Designing a minibinder against uracil-DNA glycosylase

The target is uracil-DNA glycosylase from Sulfurimonas denitrificans.

Target sequence: MIDLKIESSWREVLLDEFQKPYFNSLKEFLVGEKQKYTLYPHSSNIFAAFESTPFESVKVVILGQDPYHGVNQAHGLAFSVNDGVPPPPSLCNIFKELHDDIGCEIPKSGNLMSWAKEGVFLLNTVLSVRASEANSHKNRGWEVFTDTVIRLLSEKKENLVFILWGAPAGAKASLIDEKKHLILKAPHPSPLSSYRGFFGSKPFSKTDEYLISKGLKPVEWCI

Starting binder: MKTKKERVKEALKMIDDMMADLDRIVEEYFGAGGHSPEADRRFLRRMSKILDALEELEARVKKL

The two are predicted to dock like this:
């Protein structure tokens, strides 16, 4: 069951969206799914990215697709896994690029909460998934909701960095005003695509350079 | 009735989605160690679905 408890600054910005018919249909779908299947993340964590990074705090947006569908992996932040879970291959590659780009030690934990607290909005475009079934909640309404979130960030804020890894995330660039924000596109960090241009893309230093150029504090990326 | 421009956009989205699916399929196979009979069967089953999507894409491109 969807928990509609969402951080107050986000609630104000998204108030009208929760009232729309498509969102009610999405809620009904998810109620049925929870009765039949195990869903990830836990319902209390579906909006964890919003809770962890208030609307006013957002400086950087990193888009994921849907949550990890394995046991105990997802906790509501894109690419992040719970403490004690080994980082998945894509996250290992993200950490390798972090090290090569700005010199951070390779994190031992895959929990990216420290990034969220620094203003990195780790948003999956689909916020739930059936256990063991990637993309099982695709095209059920989450994308309409998260597209609105991206659009509102672009419209209401300035000088954000949008990090878009892989082709579906890159397609979201059309929702973003590139005159107001920095868009960093690169191939996906997965083992398949990482050597096709993700490694060497330097998203962390490029983000910090942009923020500094706008008089803003850089992100503390080292975990 | 969909325009040619709209049909091209839909085909491009199918390509984007297949690229994302391939990324995920490979990541999960590597994450599972990539050698158990169960992991191999799941990998091949998912790759077969990518081939199905490619056949559908080919049919759509032939109609552009």
């Amino acid at each position: 069951m969807i928990d509609l408890k969402i951080e107050s600054s986000w609630r104000e910005v998204l108030l009208d969206e929760f009232q729309k018919p498509y969102f009610n249909s999405l809620k009904e779908f998810l109620v049925g799914e929870k009765q039949k299947y195990t869903l990830y993340p836990h319902s209390s964590n579906i909006f964890a990215a919003f809770e962890s990074t208030p609307f006013e705090s957002v400086k950087v947006v990193i888009l994921g697709q849907d949550p990890y569908h394995g046991v105990n992996q997802a906790h509501g932040l894109a690419f992040s896994v719970n403490d004690g879970v080994p980082p998945p291959p894509s996250l290992c590659n993200i950490f390798k690029e972090l090290h090569d780009d700005i010199g951070c030690e390779i994190p031992k934990s895959g929990n990216l909460m420290s990034w969220a607290k620094e203003g990195v909005f780790l948003l999956n475009t689909v916020l739930s998934v059936r256990a063991s079934e990637a993309n099982s909640h695709k095209n059920r309404g989450w994308e309409v909701f998260t597209d609105t979130v991206i659009r509102l960030l672009s419209e209401k804020k300035e000088n954000l960095v949008f990090i878009l890894w892989g082709a579906p995330a890159g397609a979201k660039a059309s929702l973003i005003d590139e005159k107001k924000h920095l868009i960093l596109k690169a191939p996906h960090p997965s083992p398949l695509s990482s050597y096709r241009g993700f490694f060497g893309s330097k998203p962390f230093s490029k983000t910090d350079e942009y923020l500094i150029s706008k008089g803003l504090k850089p992100v503390e990326w080292c975990i | 009735m969909k325009t040619k421009k709209e049909r091209v956009k839909e085909a491009l989205k199918m390509i984007d989605d297949m690229m994302a699916d391939l990324d995920r399929i490979v990541e999960e196979y590597f994450g599972a160690g990539g050698h158990s009979p169960e992991a191999d069967r799941r990998f091949l089953r998912r790759m077969s679905k990518i081939l199905d999507a490619l056949e559908e894409l080919e049919a759509r491109v032939k109609k552009l």

All structures and binding outcomes here are computed predictions, not measurements.

Q: Val26, in the binder's first helix, rests against the target's Leu192. What is the likely effect of Val26Trp?

A: Likely a large loss in binding, so the starting design remains the incumbent, the best so far. The mutant cannot be placed reliably on the target. The broad, rigid indole may not fit where valine sits.

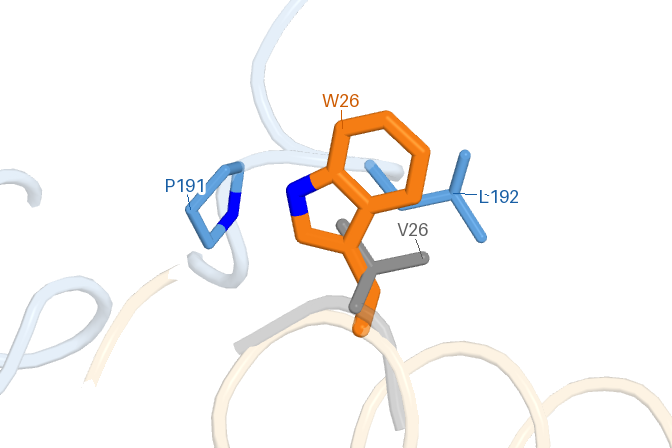
Val26Trp beside Pro191 and Leu192, with the old side chain gray, the new one orange and these target residues blue. Throughout, dashed lines are the polar contacts of just the one model drawn; the text goes by what most predictions agree on, which may be fewer bonds.

Q: Would Val26Leu, a smaller change at the same contact with target Leu192, strengthen the binder's grip?

A: No, the predicted grip is far weaker, and valine stays. Again no trustworthy bound arrangement emerges. Leucine is hydrophobic like valine but branches farther from the backbone, which suggests that shape matters here.

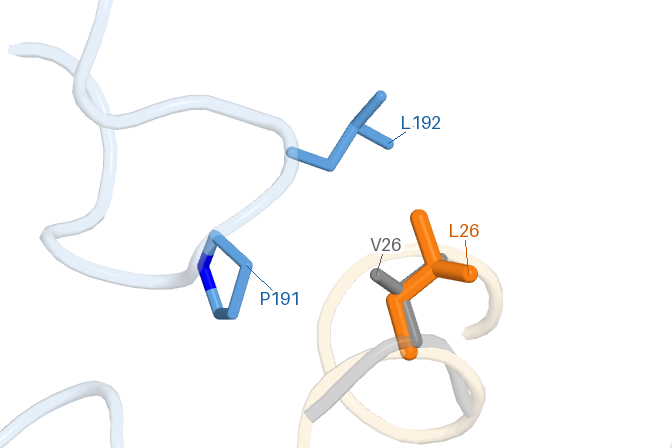
Val26Leu with target residues Pro191 and Leu192.

Q: Binder Ala20, also in the first helix, lies against target Pro168. Is Ala20Leu worth making?

A: Probably not; binding is predicted to fall sharply, and the edit is dropped. With no dependable complex to inspect, the reason is an inference: the helix may pass too close to the target to leave room for leucine.

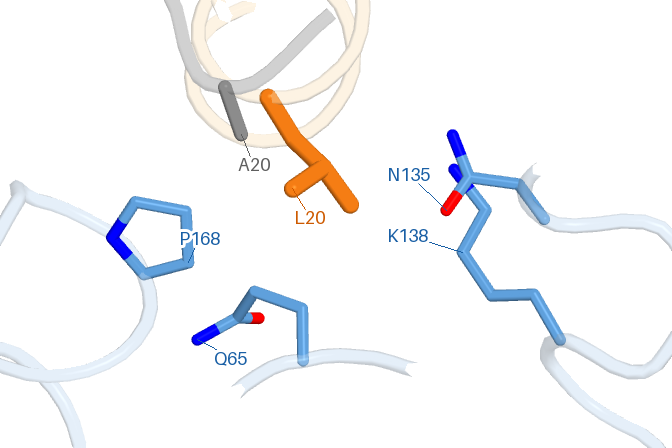
Ala20Leu among the target's Gln65, Asn135, Lys138 and Pro168.

Q: Ala20Gly removes the methyl group that meets target Pro168. Is this mutant predicted to bind more strongly?

A: Yes, predicted binding improves, and it becomes the incumbent. Gly20 only grazes target Gln65 and Pro168. Elsewhere, binder Lys13 is no longer near the like charge of target Lys138, and binder Asp16 leaves Pro168. Losing the side chain may let the helix settle more comfortably, with less repulsion.

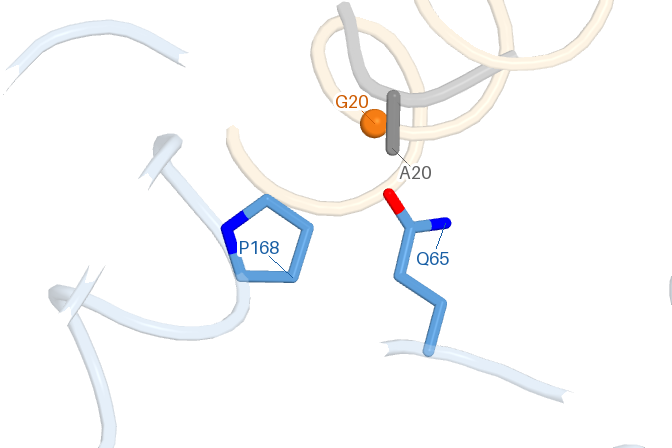
Ala20Gly with target residues Gln65 and Pro168.

Q: Leu22, in the binder's first helix, makes only glancing contact with target Leu192. What is the likely effect of adding Leu22Lys?

A: Likely a large loss in binding, so Leu22 is retained. The mutant has no convincing placement on the target. A charge may be costly beside the hydrophobic Leu192, or it may disturb the binder's own packing.

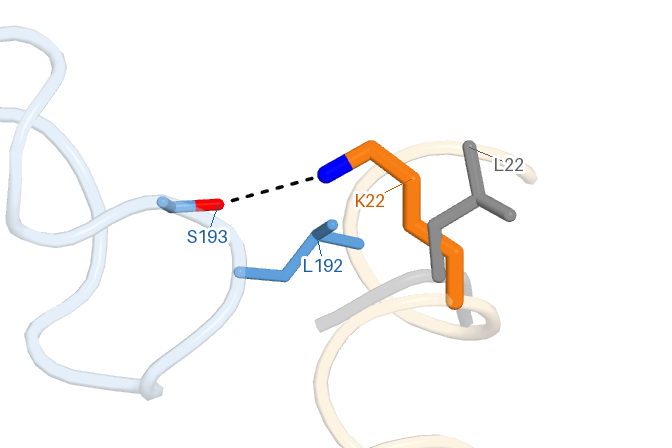
Leu22Lys near the target's Leu192 and Ser193.

Q: Binder Glu27, in the first helix, sits against target Pro89 and Ser90 and hydrogen-bonds to the serine's backbone and side chain. Would Glu27Asp strengthen the grip?

A: Yes, it is predicted to, and the incumbent is now Ala20Gly/Glu27Asp. Asp27 keeps those contacts, and both it and binder Val26 now pack against target Pro191. Making the same bonds with a side chain one carbon shorter may draw the helix closer.

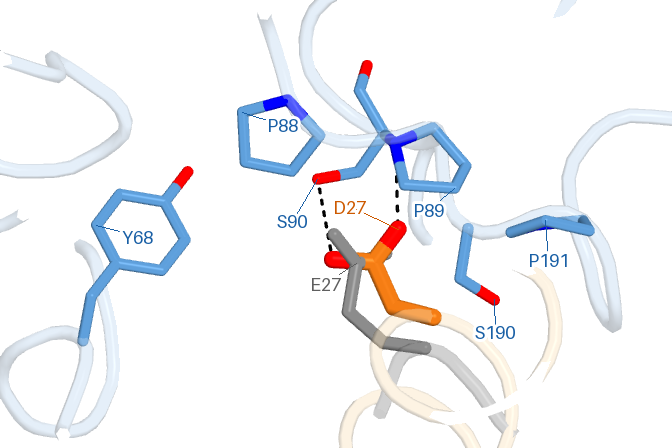
Glu27Asp with target residues including Pro89, Ser90 and Pro191.

Q: Earlier in the first helix, binder Asp16 touches target Ala167. Is Asp16Phe worth making?

A: Probably not; binding is predicted to fall, and Asp16 stays. The ring keeps the Ala167 contact and also reaches target Ala171. A nonpolar ring on two alanines looks reasonable, so the contacts do not explain the loss.

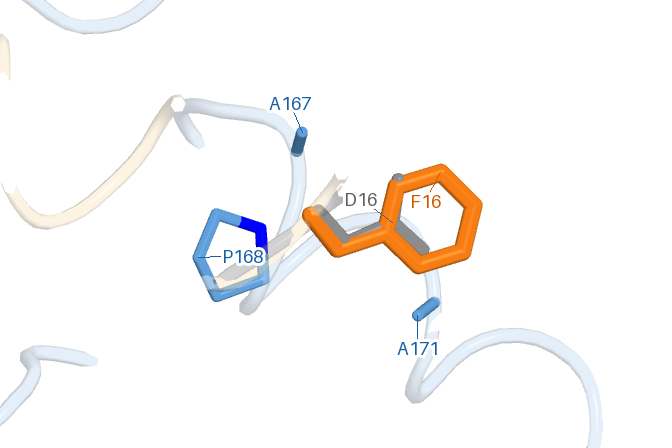
Asp16Phe beside the target's Ala167, Pro168 and Ala171.

Q: Leu44, in the binder's second helix, has no consistent contact with the target in the incumbent. Is Leu44Met predicted to bind more strongly?

A: No, predicted binding is comparable, and the incumbent stands. Methionine finds no lasting contact either. Exchanging similar hydrophobic side chains here probably changes little that the target encounters.

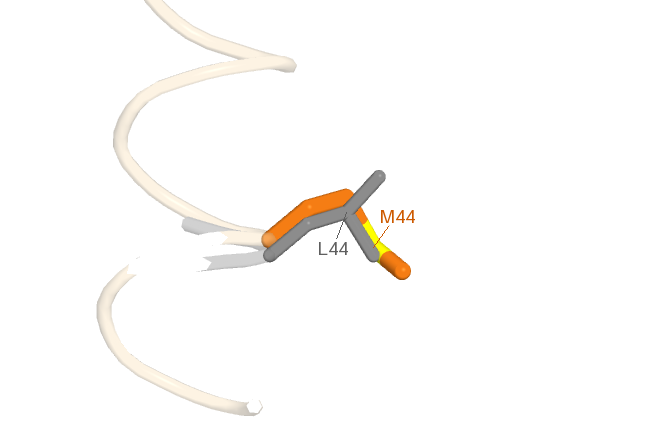
Leu44Met, with no target residue near enough to be drawn.

Q: Binder Arg24, in the first helix, packs against target Gln65 and forms a salt bridge with target Asp66, plus a hydrogen bond to its backbone. What is the likely effect of Arg24His?

A: Likely no real change in binding, so the edit is not kept. His24 gives up Asp66, stays against Gln65, and hydrogen-bonds to target Gln65 and His188. The new bonds may offset the old, or the salt bridge may be worth little.

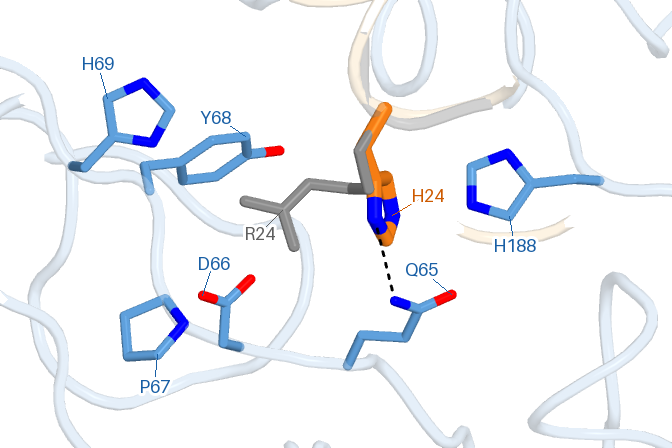
Arg24His with target residues including Gln65, Asp66 and His188.

Q: Would Arg24Thr, which puts a short polar side chain where arginine meets target Gln65 and Asp66, strengthen the grip?

A: No, computed binding stays roughly where it was, and the incumbent is unchanged. Thr24 just brushes Gln65, while the backbone of binder Gly20 gains a hydrogen bond to Gln65 and binder Phe30 meets target Pro89. Arginine's contacts seem replaceable, perhaps helped by these nearby adjustments.

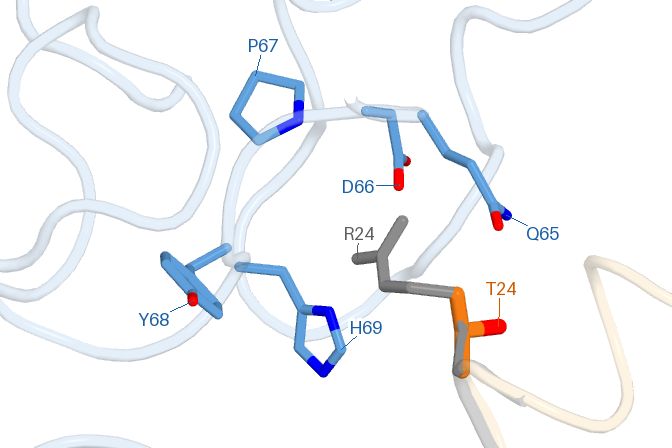
Arg24Thr beside the target stretch from Gln65 to His69.

Q: Back at binder Asp16, which rests on target Ala167, is Asp16Tyr worth making?

A: Not for binding; no change is expected, and aspartate remains. Tyrosine touches target Ala167 and Ala171, just as phenylalanine does. Its hydroxyl might suit a partly exposed position better, but the contacts do not distinguish the two rings.

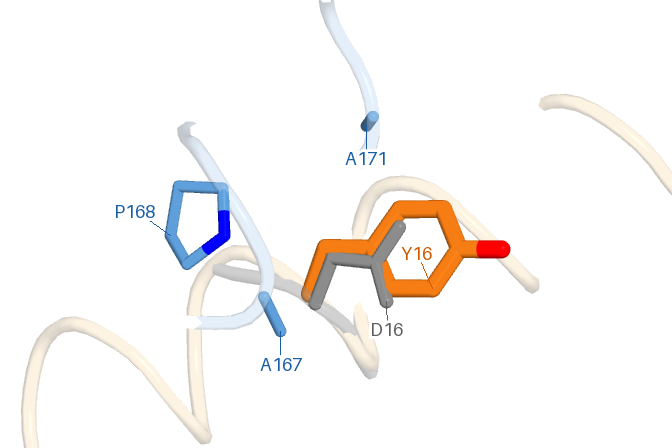
Asp16Tyr with target residues Ala167, Pro168 and Ala171.

Q: Binder Gly20 lightly touches target Gln65 and Pro168. Is the Gly20Glu mutant predicted to bind more strongly?

A: No, it is predicted to bind far more weakly, so glycine stays. Glu20 packs against Gln65 and forms a salt bridge with target Lys138, but binder Asp16 loses target Ala167 and binder Arg24 loses its packing on Gln65. As with leucine, the larger side chain probably displaces the helix, at a cost the salt bridge cannot repay.

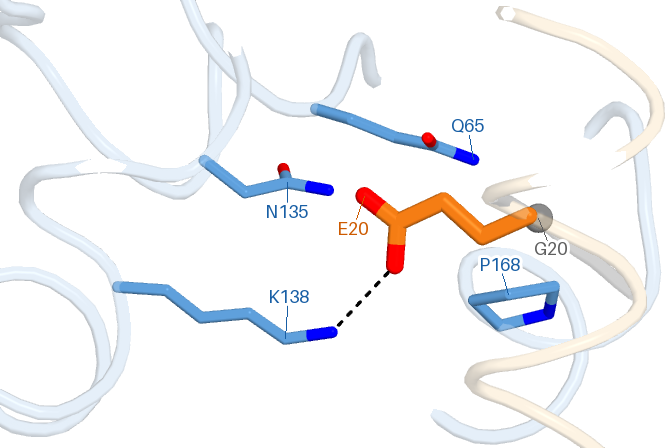
Gly20Glu among the target's Gln65, Asn135, Lys138 and Pro168.

Q: Binder Val26 now lies against both Pro191 and Leu192 of the target. What is the likely effect of Val26Met?

A: Likely no real change in binding, and valine is kept. Met26 holds Leu192 but lets go of Pro191. Its flexible, unbranched chain may adapt where leucine and tryptophan cannot, although those edits were made on the starting design, so the comparison is imperfect.

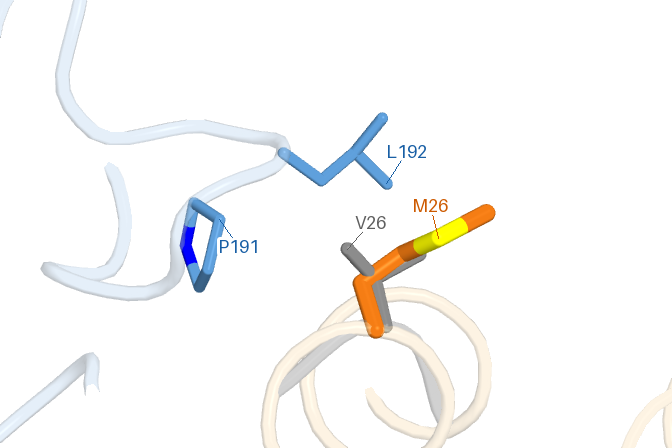
Val26Met beside the target's Pro191 and Leu192.

Q: Binder Arg24 still packs against target Gln65 and bonds to target Asp66. Would Arg24Tyr strengthen the grip?

A: Yes, modelled binding is stronger, making Ala20Gly/Arg24Tyr/Glu27Asp the incumbent. Tyr24 leaves Asp66, lies against Gln65 and hydrogen-bonds to the Gln65 backbone. Binder Leu22 and Leu51 gain packing on target Leu192, and binder Phe30 on target Pro89, while binder Glu28 loses its packing on target His69. Tyrosine may seat the binder for better hydrophobic contact in a way histidine and threonine do not.

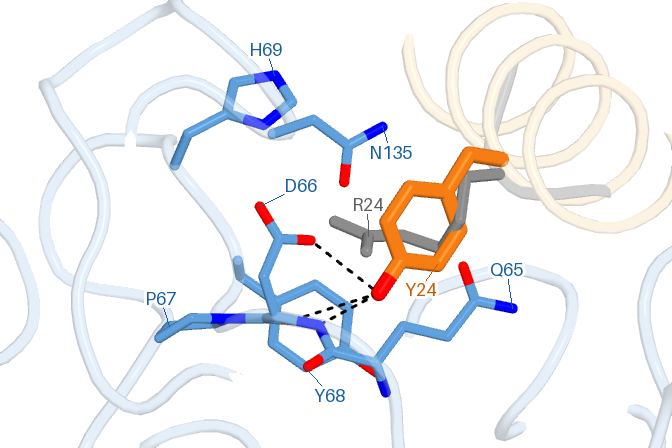
Arg24Tyr with target residues including Gln65, Asp66 and His69.

Q: Glu55, in the binder's second helix, forms a salt bridge with target Arg196. Is Glu55Asn worth making?

A: Not for binding; it is expected to stay about the same, and Glu55 remains. The neutral asparagine scarcely reaches Arg196. This bridge seems dispensable, possibly because binder Asp52 also pairs with that arginine in the incumbent.

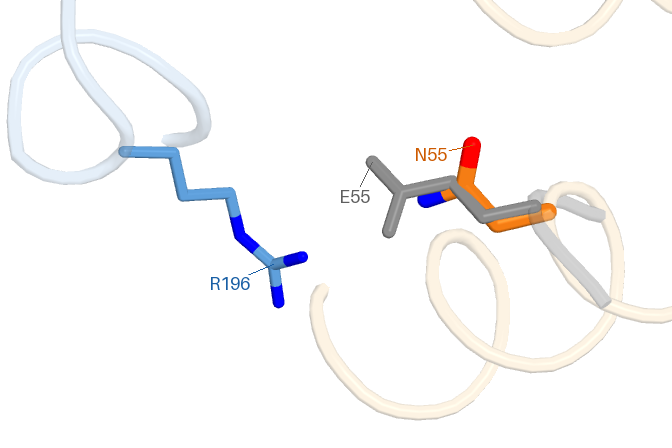
Glu55Asn with the target's Arg196.

Q: With Tyr24 in place, binder Asp16 still touches target Ala167. Is Asp16Phe predicted to bind more strongly on this incumbent?

A: No, predicted binding is far weaker, and the edit is dropped. Phe16 again touches target Ala167 and Ala171, and binder Asp27 gains contact with target Pro191. However, binder Leu22 and Leu51 both come off target Leu192, and Leu51 also leaves target Arg196. The ring may tilt the binder away from this packing, which could explain the larger penalty this time.

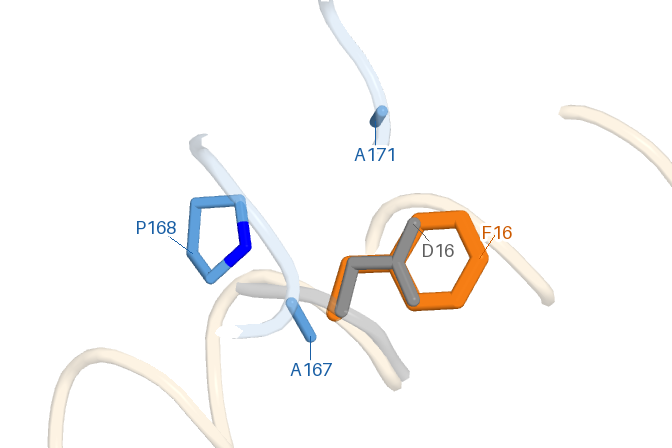
Asp16Phe with target residues Ala167, Pro168 and Ala171.

The best design overall is Ala20Gly/Arg24Tyr/Glu27Asp. It is predicted to bind far better than the starting binder, and its interface is modelled with confidence.

Final binder: MKTKKERVKEALKMIDDMMGDLDYIVDEYFGAGGHSPEADRRFLRRMSKILDALEELEARVKKL

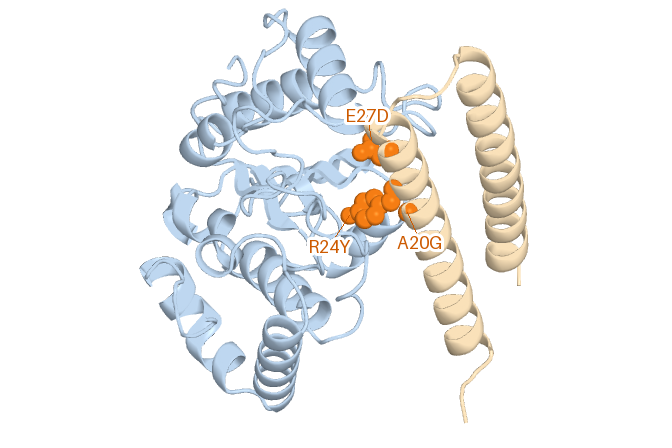
The whole final complex, with the target pale blue, the binder pale orange and the side chains that differ from the start as orange spheres.

The predictions favor a first helix that fits closely against this target. That means glycine at binder position 20, tyrosine at 24 to meet target Gln65, and a short aspartate at 27 to hydrogen-bond with target Ser90. They also favor hydrophobic cover for the target's Pro89, Pro191 and Leu192, supplied by binder Leu22, Val26 and Phe30, joined in the final model by Leu44 and Leu51 from the second helix.

Polar contacts complete the modelled interface. Binder Asp23 hydrogen-bonds to target Ser190 and Ser193, while binder Asp17, Asp21, Glu28 and Asp52 pair with target Lys138, Asn135, His69 and Arg196, respectively. None of these is edited, so their individual worth is unknown.

The predictions argue against large side chains at binder position 20, lysine at 22, leucine or tryptophan at 26, and phenylalanine at 16. They give little weight to the salt bridges at 24 and 55, and they disfavor a new local contact that comes at the expense of the wider hydrophobic packing.